Designing a minibinder against bacterial small ribosomal subunit protein uS17

Target, uS17: MNTKEPHKRLVQGKVISKFAEKSAVILVERKVVHEKYRKIVKKFKKYTIHDENNQVKVGDFVSAIECRPLSKTKSFTLKEILVVGV

Starting minibinder: GEEERRRRALRALELLREAYAGREVGRRAYRRFARAGSRILRGEASEELFDAFNASFSDLLKIPPTKGTREAVNEAILTVFDYSEAAEERWARQ

Co-folded model of the target and the binder:
Amino acid sequence: MNTKEPHKRLVQGKVISKFAEKSAVILVERKVVHEKYRKIVKKFKKYTIHDENNQVKVGDFVSAIECRPLSKTKSFTLKEILVVGV
Amino acid sequence: GEEERRRRALRALELLREAYAGREVGRRAYRRFARAGSRILRGEASEELFDAFNASFSDLLKIPPTKGTREAVNEAILTVFDYSEAAEERWARQ
């Protein structure tokens, strides 16, 4: 029986702000191809993530997984610190 | 409202100028970011302008500031970014 098919979204990004206890903002970069101009442009989306144990620091590259909304702006929670920043 | 957000973004650009003034690489990256950001703050809108802003935003984030805490500098960068995102959304609805 294989249970490795999660239904929740996973996002990855750099922690750019720790404005409150147990919360962090990560910036997720994606590259989008403009169909008409045939060029690659960068788009960014901010996610506010829950960090129950205050583990992350600004500069860390982390993954977060979708969860039930914890507040109006938090529907992701920290999954893993992938790279510790300086 | 919108005028308050604009004023906050303008103050953020002032802070960022000082934060990146210490090295040539930082001054160059700041100038690109501030030029695109200021045009957006004046109400200019085009696909090319928003793309240029996003590229400059990405580049500036990679450069360590020489003044200010990383947190305060990142919050200032995000303040300008938030204004640009809202402006791009309004422009795209037209």

Every structure and outcome here reflects how a computational model sees the interface, and none comes from a lab measurement.

1. Together, p.Asp51Pro and p.Phe81Val are predicted to weaken binding severely. In the starting binder, Asp51 on helix 3 rests against target Val41 and forms a salt bridge with target Lys43, while Phe81 on helix 4 lies against target Phe44. The mutant cannot be placed reliably on the target. Proline may disrupt the helix and valine has much less reach than phenylalanine, but the two effects cannot be separated.

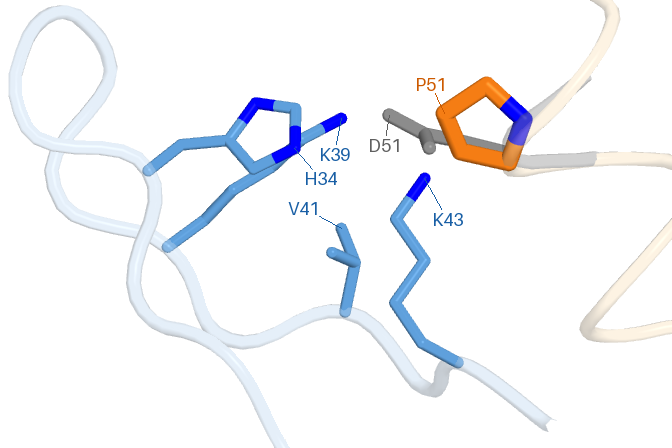
p.Asp51Pro overlaid on the earlier pose, with the old side chain in gray, the new one in orange, and target His34, Lys39, Val41 and Lys43 in blue. Here and below, any dashes link polar atoms that lie close in one sampled model; a bond that most other predictions lack is treated as absent in the text.

2. Computationally, the binder carrying p.Leu61Val and p.Glu75Asn binds far less favorably than the current lead, still the starting design. Binder Leu61 on helix 3 only grazes target Leu27, and Glu75 on helix 4 hydrogen-bonds to target Ser17. The mutant has no dependable binding mode. Both replacements are shorter and less suited to a helix, so either could be responsible.

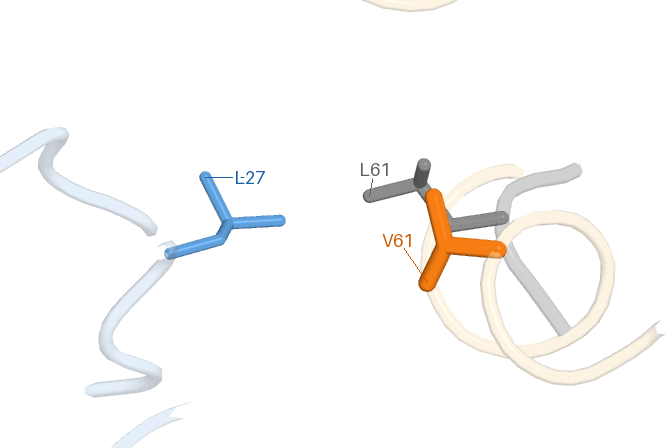
p.Leu61Val beside target Leu27.

3. p.Glu85Arg appears highly detrimental to predicted binding. Binder Glu85 on helix 4 makes only glancing contact with target Phe44, yet with arginine the model finds no convincing complex. That small contact does not explain the loss, though reversing a negative charge near target Lys45 and Lys46 may create repulsion.

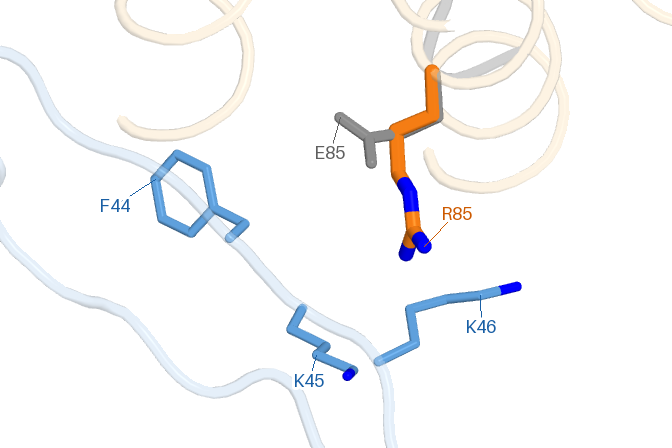
p.Glu85Arg overlaid on the earlier pose, with target Phe44, Lys45 and Lys46.

4. The computed verdict on p.Ala92Arg is improved binding, and this design becomes the current lead. Binder Ala92 on helix 4 has no persistent contact with the target, whereas the arginine sits close to target Lys43. Two neighboring positive charges would normally be unfavorable, so the contacts do not account for the gain.

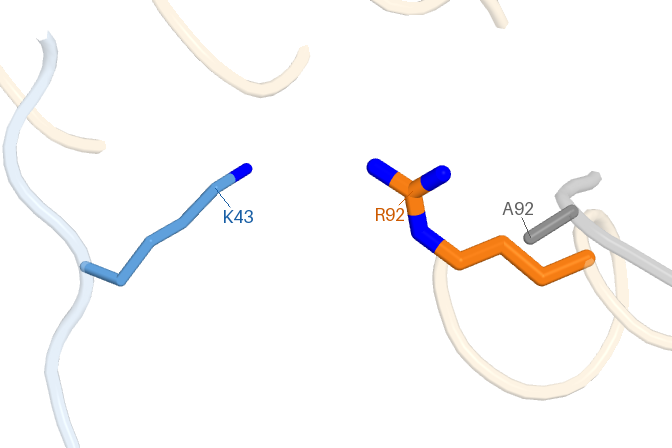
p.Ala92Arg near target Lys43.

5. p.Asp82Glu sharply weakens predicted binding. Binder Asp82 on helix 4 forms a salt bridge with target Lys46, and the glutamate version has no trustworthy placement. Since the charge is unchanged, the trouble may lie in carrying the carboxylate one methylene farther out. Even a conservative mutation can be costly in the model.

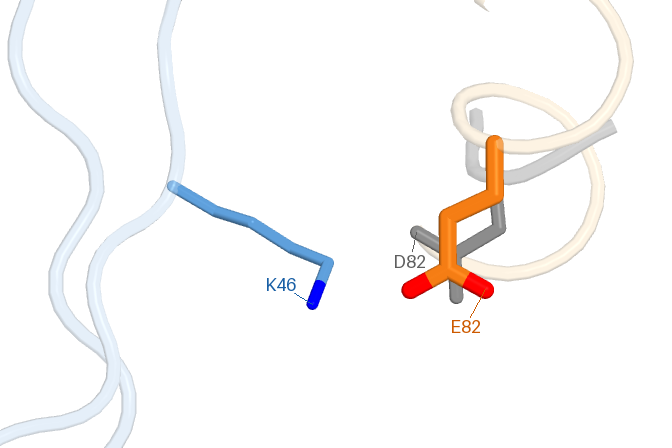
p.Asp82Glu beside target Lys46.

6. In the model, the binder carrying p.Glu48Met binds comparably to the current lead, and the mutation is not kept. Neither side chain at this helix 3 position engages the target consistently. Elsewhere, binder Glu71 leaves target Val58 for Ser17 and Lys18, hydrogen-bonding to the latter's backbone, with no evident net benefit.

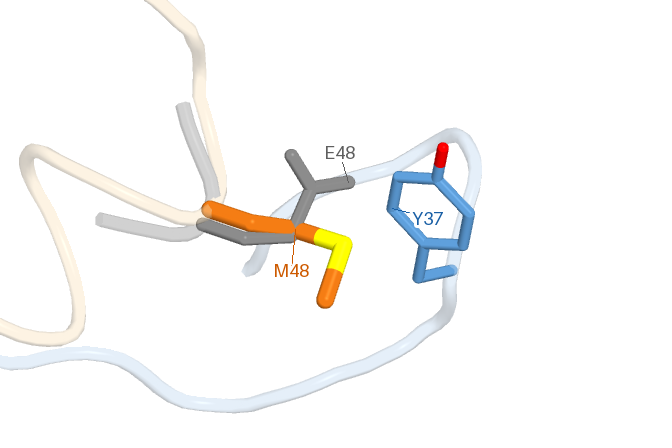
p.Glu48Met with target Tyr37.

7. p.Arg92Glu appears inconsequential for predicted binding, so Arg92 stays. Glutamate removes the like-charge pairing with target Lys43 but forms no lasting contact of its own, and binder Glu71 loses touch with target Val58. Because opposite charges fare alike here, the earlier gain over alanine probably does not depend on positive charge.

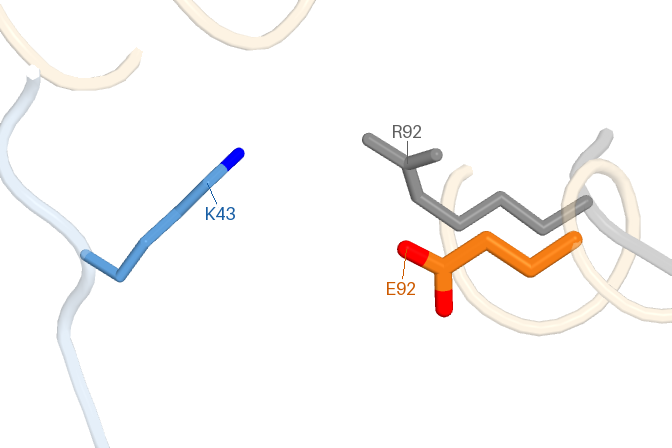
p.Arg92Glu near target Lys43.

8. The modelled verdict on p.Lys62Val is unchanged binding, and the lead keeps its lysine. Binder Lys62 on helix 3 lies near target Lys42, and valine removes that possible repulsion without finding a partner. Binder Glu71 also trades target Val58 for Lys18. The two lysines may cost little because their flexible side chains can turn toward solvent.

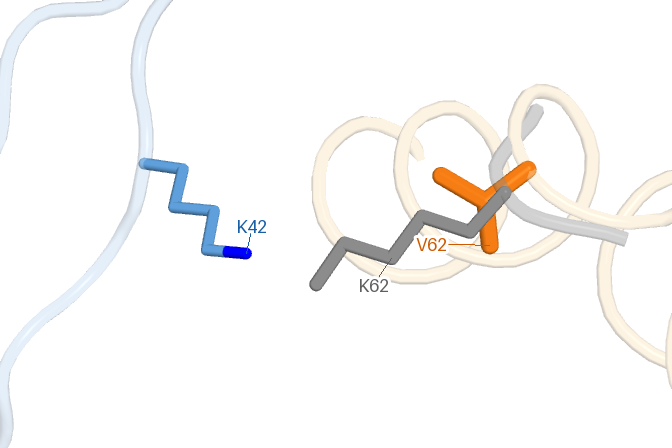
p.Lys62Val near target Lys42.

9. p.Phe81Tyr is predicted to weaken binding and is not carried forward. Binder Phe81 lies against target Phe44 and Lys46. Tyrosine keeps the Phe44 contact and adds a hydrogen bond to that residue's backbone, but gives up Lys46. Binder Asn54 also loses target Phe44, while binder Glu71 picks up target Ser17 and Lys18. In this setting, the new bonds may not repay the lost packing and the cost of stripping water from a hydroxyl.

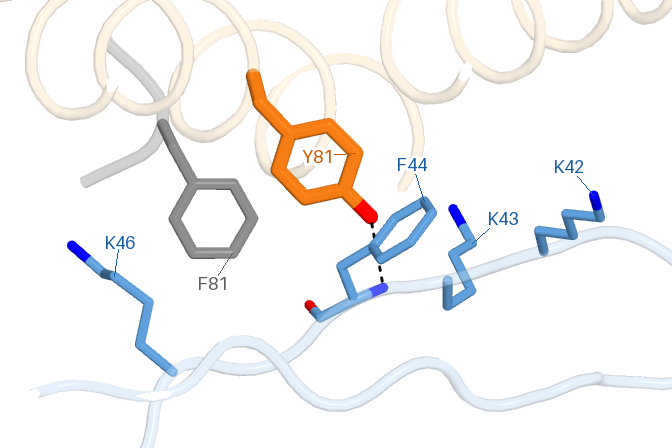
p.Phe81Tyr with target Lys42, Lys43, Phe44 and Lys46.

10. Computationally, the binder carrying p.Asn74Gly binds far more favorably than the current lead and replaces it. Binder Asn74 on helix 4 hydrogen-bonds to the backbone of target Ile16, which glycine merely brushes. The gains come on helix 3: binder Ser58 hydrogen-bonds to target Glu29, and binder Leu61 settles against target Leu27 while its backbone bonds to target Lys14. Binder Asn54 and Glu71 lose their contacts with target Phe44 and Val58, respectively. Removing the side chain plausibly lets the binder seat differently, which outweighs both the lost bond and glycine's usual cost in a helix.

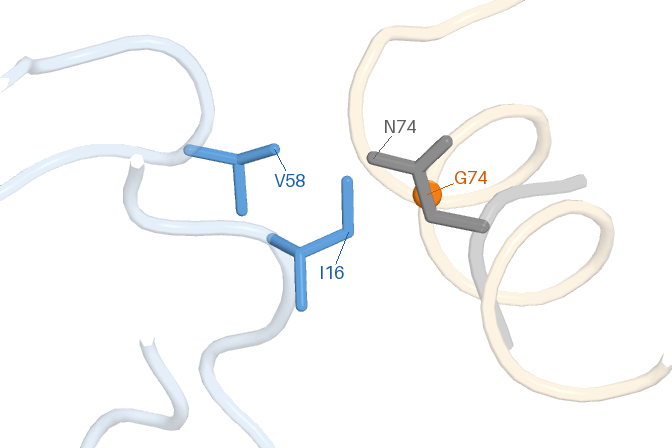
p.Asn74Gly with target Ile16 and Val58.

11. The pair p.Ser56Ala and p.Phe57Leu appears beneficial to predicted binding, and both join the current lead. On helix 3, position 56 has no regular target partner before or after, while Leu57 keeps the phenylalanine's contact with target Phe44 but not with Leu27. Binder Asp51 gains a salt bridge to target Lys43, and binder Asn54 meets target Phe44 and hydrogen-bonds to the Lys42 backbone. In exchange, binder Leu61 leaves target Leu27, and binder Leu78 and Phe81 leave target Lys46. Alanine may steady the helix and leucine may fit more easily, but neither is tested alone.

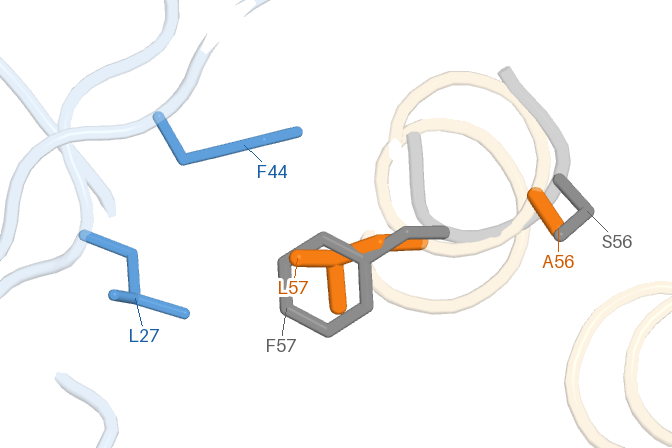
p.Phe57Leu and p.Ser56Ala with target Leu27 and Phe44.

12. The computed verdict on p.Asn54His with p.Phe81Ile is greatly reduced binding. Binder His54 lies against target Lys43 and Phe44, and its hydrogen bond goes to the backbone of Phe44 instead of Lys42. Binder Ile81 keeps target Leu27 but loses Phe44, and binder Leu61 shifts its packing from target Lys14 to Leu27. Losing the aromatic contact at position 81 is a reasonable suspect, although the histidine may contribute.

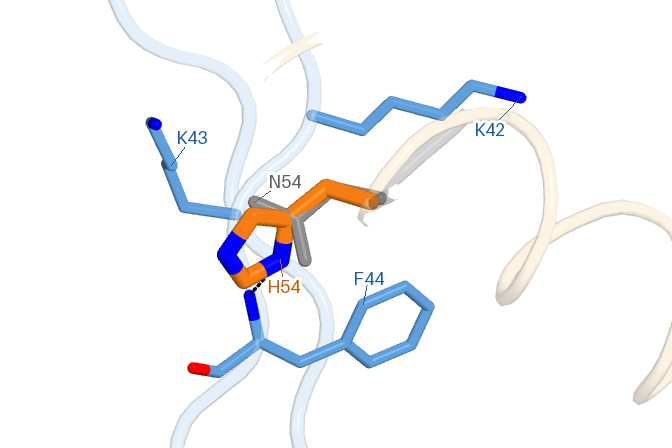
p.Asn54His with target Lys42, Lys43 and Phe44.

13. Combining p.Asn54Gly and p.Arg70Lys greatly weakens predicted binding. Binder Gly54 lacks the bond to the target Lys42 backbone and hardly reaches Phe44. On helix 4, Lys70 still touches target Val58 and bonds to the backbones of Gly85 and Val86, but lacks the arginine's packing against Val86. Binder Ser58 also loses target Lys42, and Pro64 in the binder's loop loses target Val86. Thinner packing in both regions may explain the result, with neither mutation singled out.

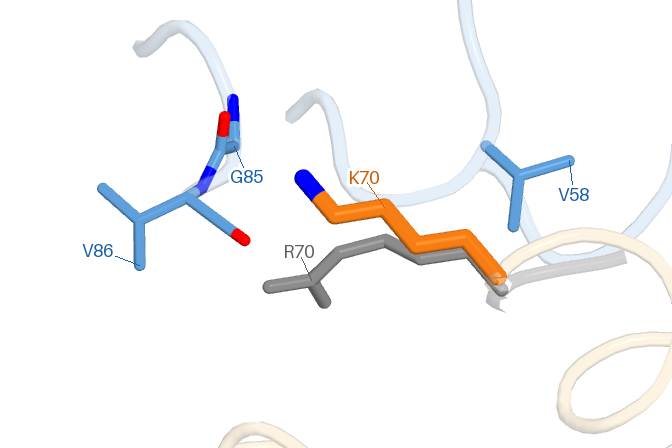
p.Arg70Lys with target Val58, Gly85 and Val86.

14. In the model, the binder carrying p.Ser58Arg and p.Leu78Trp binds much less favorably than the current lead. Binder Ser58 hydrogen-bonds to target Glu29 and Lys42, whereas arginine makes a salt bridge with Glu29 and loses Lys42. On helix 4, Leu78 covers target Ile16 and Val25, but tryptophan retains only Ile16. Binder Asn54 gains contacts, while binder Asp51 and Pro64 lose target Val41 and Val86, respectively. One or both larger side chains may be too bulky for the existing fit.

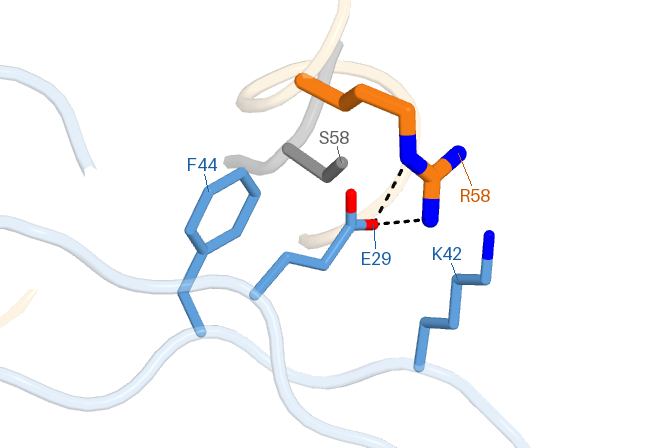
p.Ser58Arg with target Glu29, Lys42 and Phe44.

15. p.Asp51Leu appears to make no real difference to predicted binding and is not kept. Leucine gives up the salt bridge with target Lys43, retains Val41 and adds packing against His34 and Tyr37. Binder Glu47 also meets target Tyr37. Nonpolar contact seems to compensate for the lost charge pair.

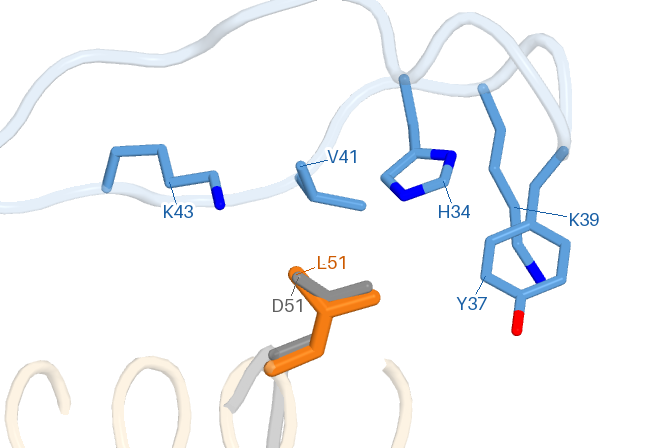
p.Asp51Leu with target His34, Tyr37, Lys39, Val41 and Lys43.

16. The modelled verdict on p.Phe81Tyr, now made in the newer lead, is unchanged binding, so phenylalanine stays. Tyrosine preserves the contacts with target Leu27 and Phe44, adds Lys46 and hydrogen-bonds to the Phe44 backbone. Binder Arg70 gains a bond to the backbone of target Gly85. Unlike in design 9, no packing is lost, which may be why the same mutation is tolerated here.

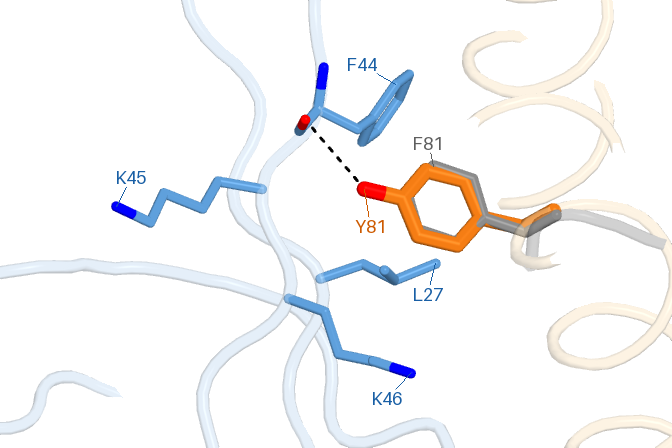
p.Phe81Tyr with target Leu27, Phe44, Lys45 and Lys46.

17. p.Asn54Phe has no appreciable effect on predicted binding, and the lead is unchanged. The ring lies against target Lys43 and Phe44, at the expense of the asparagine's bond to the target Lys42 backbone and of binder Asp51's salt bridge with target Lys43. Added packing probably balances the lost polar contacts.

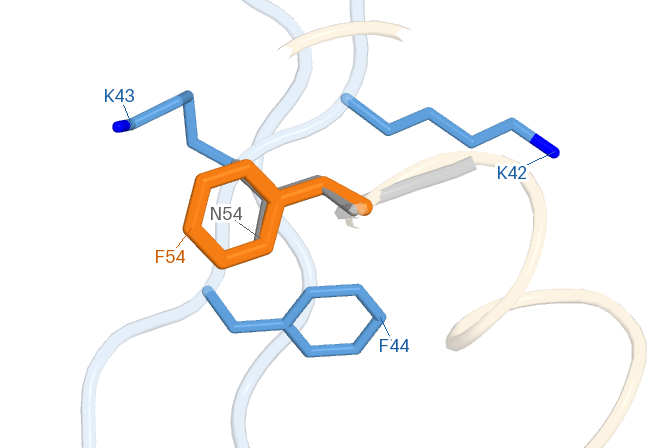
p.Asn54Phe with target Lys42, Lys43 and Phe44.

18. Computationally, the binder carrying p.Leu61Asp binds far less favorably than the current lead. Aspartate keeps the leucine's packing and backbone hydrogen bond with target Lys14 and even adds a salt bridge to it, but loses target Phe44. Binder Asn54 now touches target Lys42 without bonding to its backbone, and binder Pro64 leaves target Val86. Placing a carboxylate beside a hydrophobic patch likely costs more than the salt bridge returns.

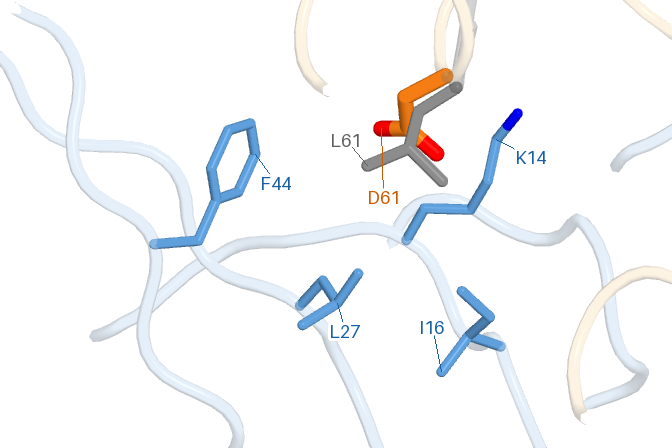
p.Leu61Asp with target Lys14, Ile16, Leu27 and Phe44.

19. p.Asp82Leu appears neutral for predicted binding and is not adopted. Leucine rests against target Lys46 in place of the salt bridge, and binder Asp51 gains a salt bridge with target Lys39. An acid at position 82 thus seems dispensable in this lead. The glutamate result in design 5 may reflect geometry or the earlier sequence around it.

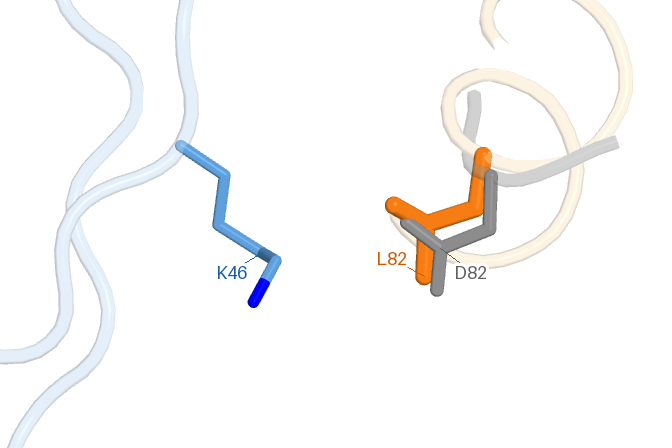
p.Asp82Leu beside target Lys46.

The best design overall is design 11, which carries p.Ser56Ala, p.Phe57Leu, p.Asn74Gly and p.Ala92Arg. It is predicted to bind far better than the starting binder, and its interface is modelled with confidence.

Final minibinder: GEEERRRRALRALELLREAYAGREVGRRAYRRFARAGSRILRGEASEELFDAFNAALSDLLKIPPTKGTREAVGEAILTVFDYSEAAEERWRRQ

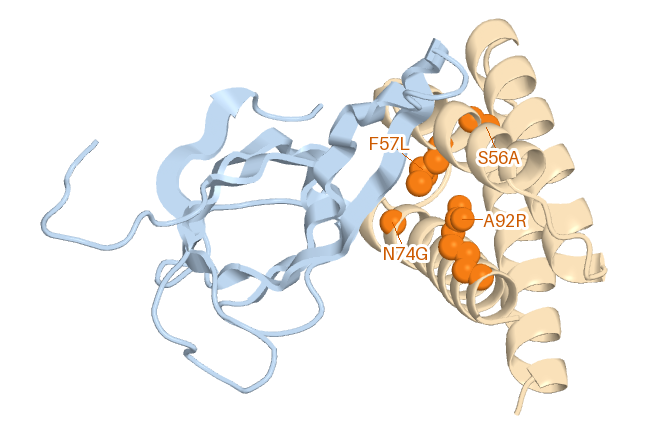
The final complex, with the target in pale blue, the binder in pale orange and the side chains that differ from the start as orange spheres.

Against uS17, the predictions favor a binder whose helices 3 and 4 lay a hydrophobic face across the target's strands. Binder Leu57, Leu61 and Phe81 gather around target Phe44, with Phe81 also reaching target Leu27. Binder Ile77 and Leu78 cover target Ile16, and Leu78 extends to target Val25. Aliphatic side chains of moderate size suit this face, along with an aromatic ring at 81, where phenylalanine is more dependable than tyrosine. The clearest single gain comes from glycine at binder position 74, opposite target Ile16.

Around that core, the favored design has a small polar Ser58 bonding to target Glu29 and Lys42, Arg70 against target Val58 and Val86, and Glu75 bonding to target Ser17. Binder Asp51 and Glu88 pair with target Lys43, and binder Asp82 with target Lys46. Some of these outer positions can trade polar contacts for packing, since leucine at 51 or 82 and phenylalanine at 54 are each tolerated. At 92, arginine outperforms alanine and glutamate does about as well.

The predictions argue against aspartate at binder position 61 and, as tested in earlier leads, arginine at 85 and glutamate at 82. Proline at 51, glycine at 54, valine or isoleucine at 81 and bulky residues at 58 or 78 also warrant caution, as does p.Leu61Val with p.Glu75Asn, though the evidence for these comes only from paired mutations. In these models, a new salt bridge or hydrogen bond is a poor trade when it costs hydrophobic contact in the core.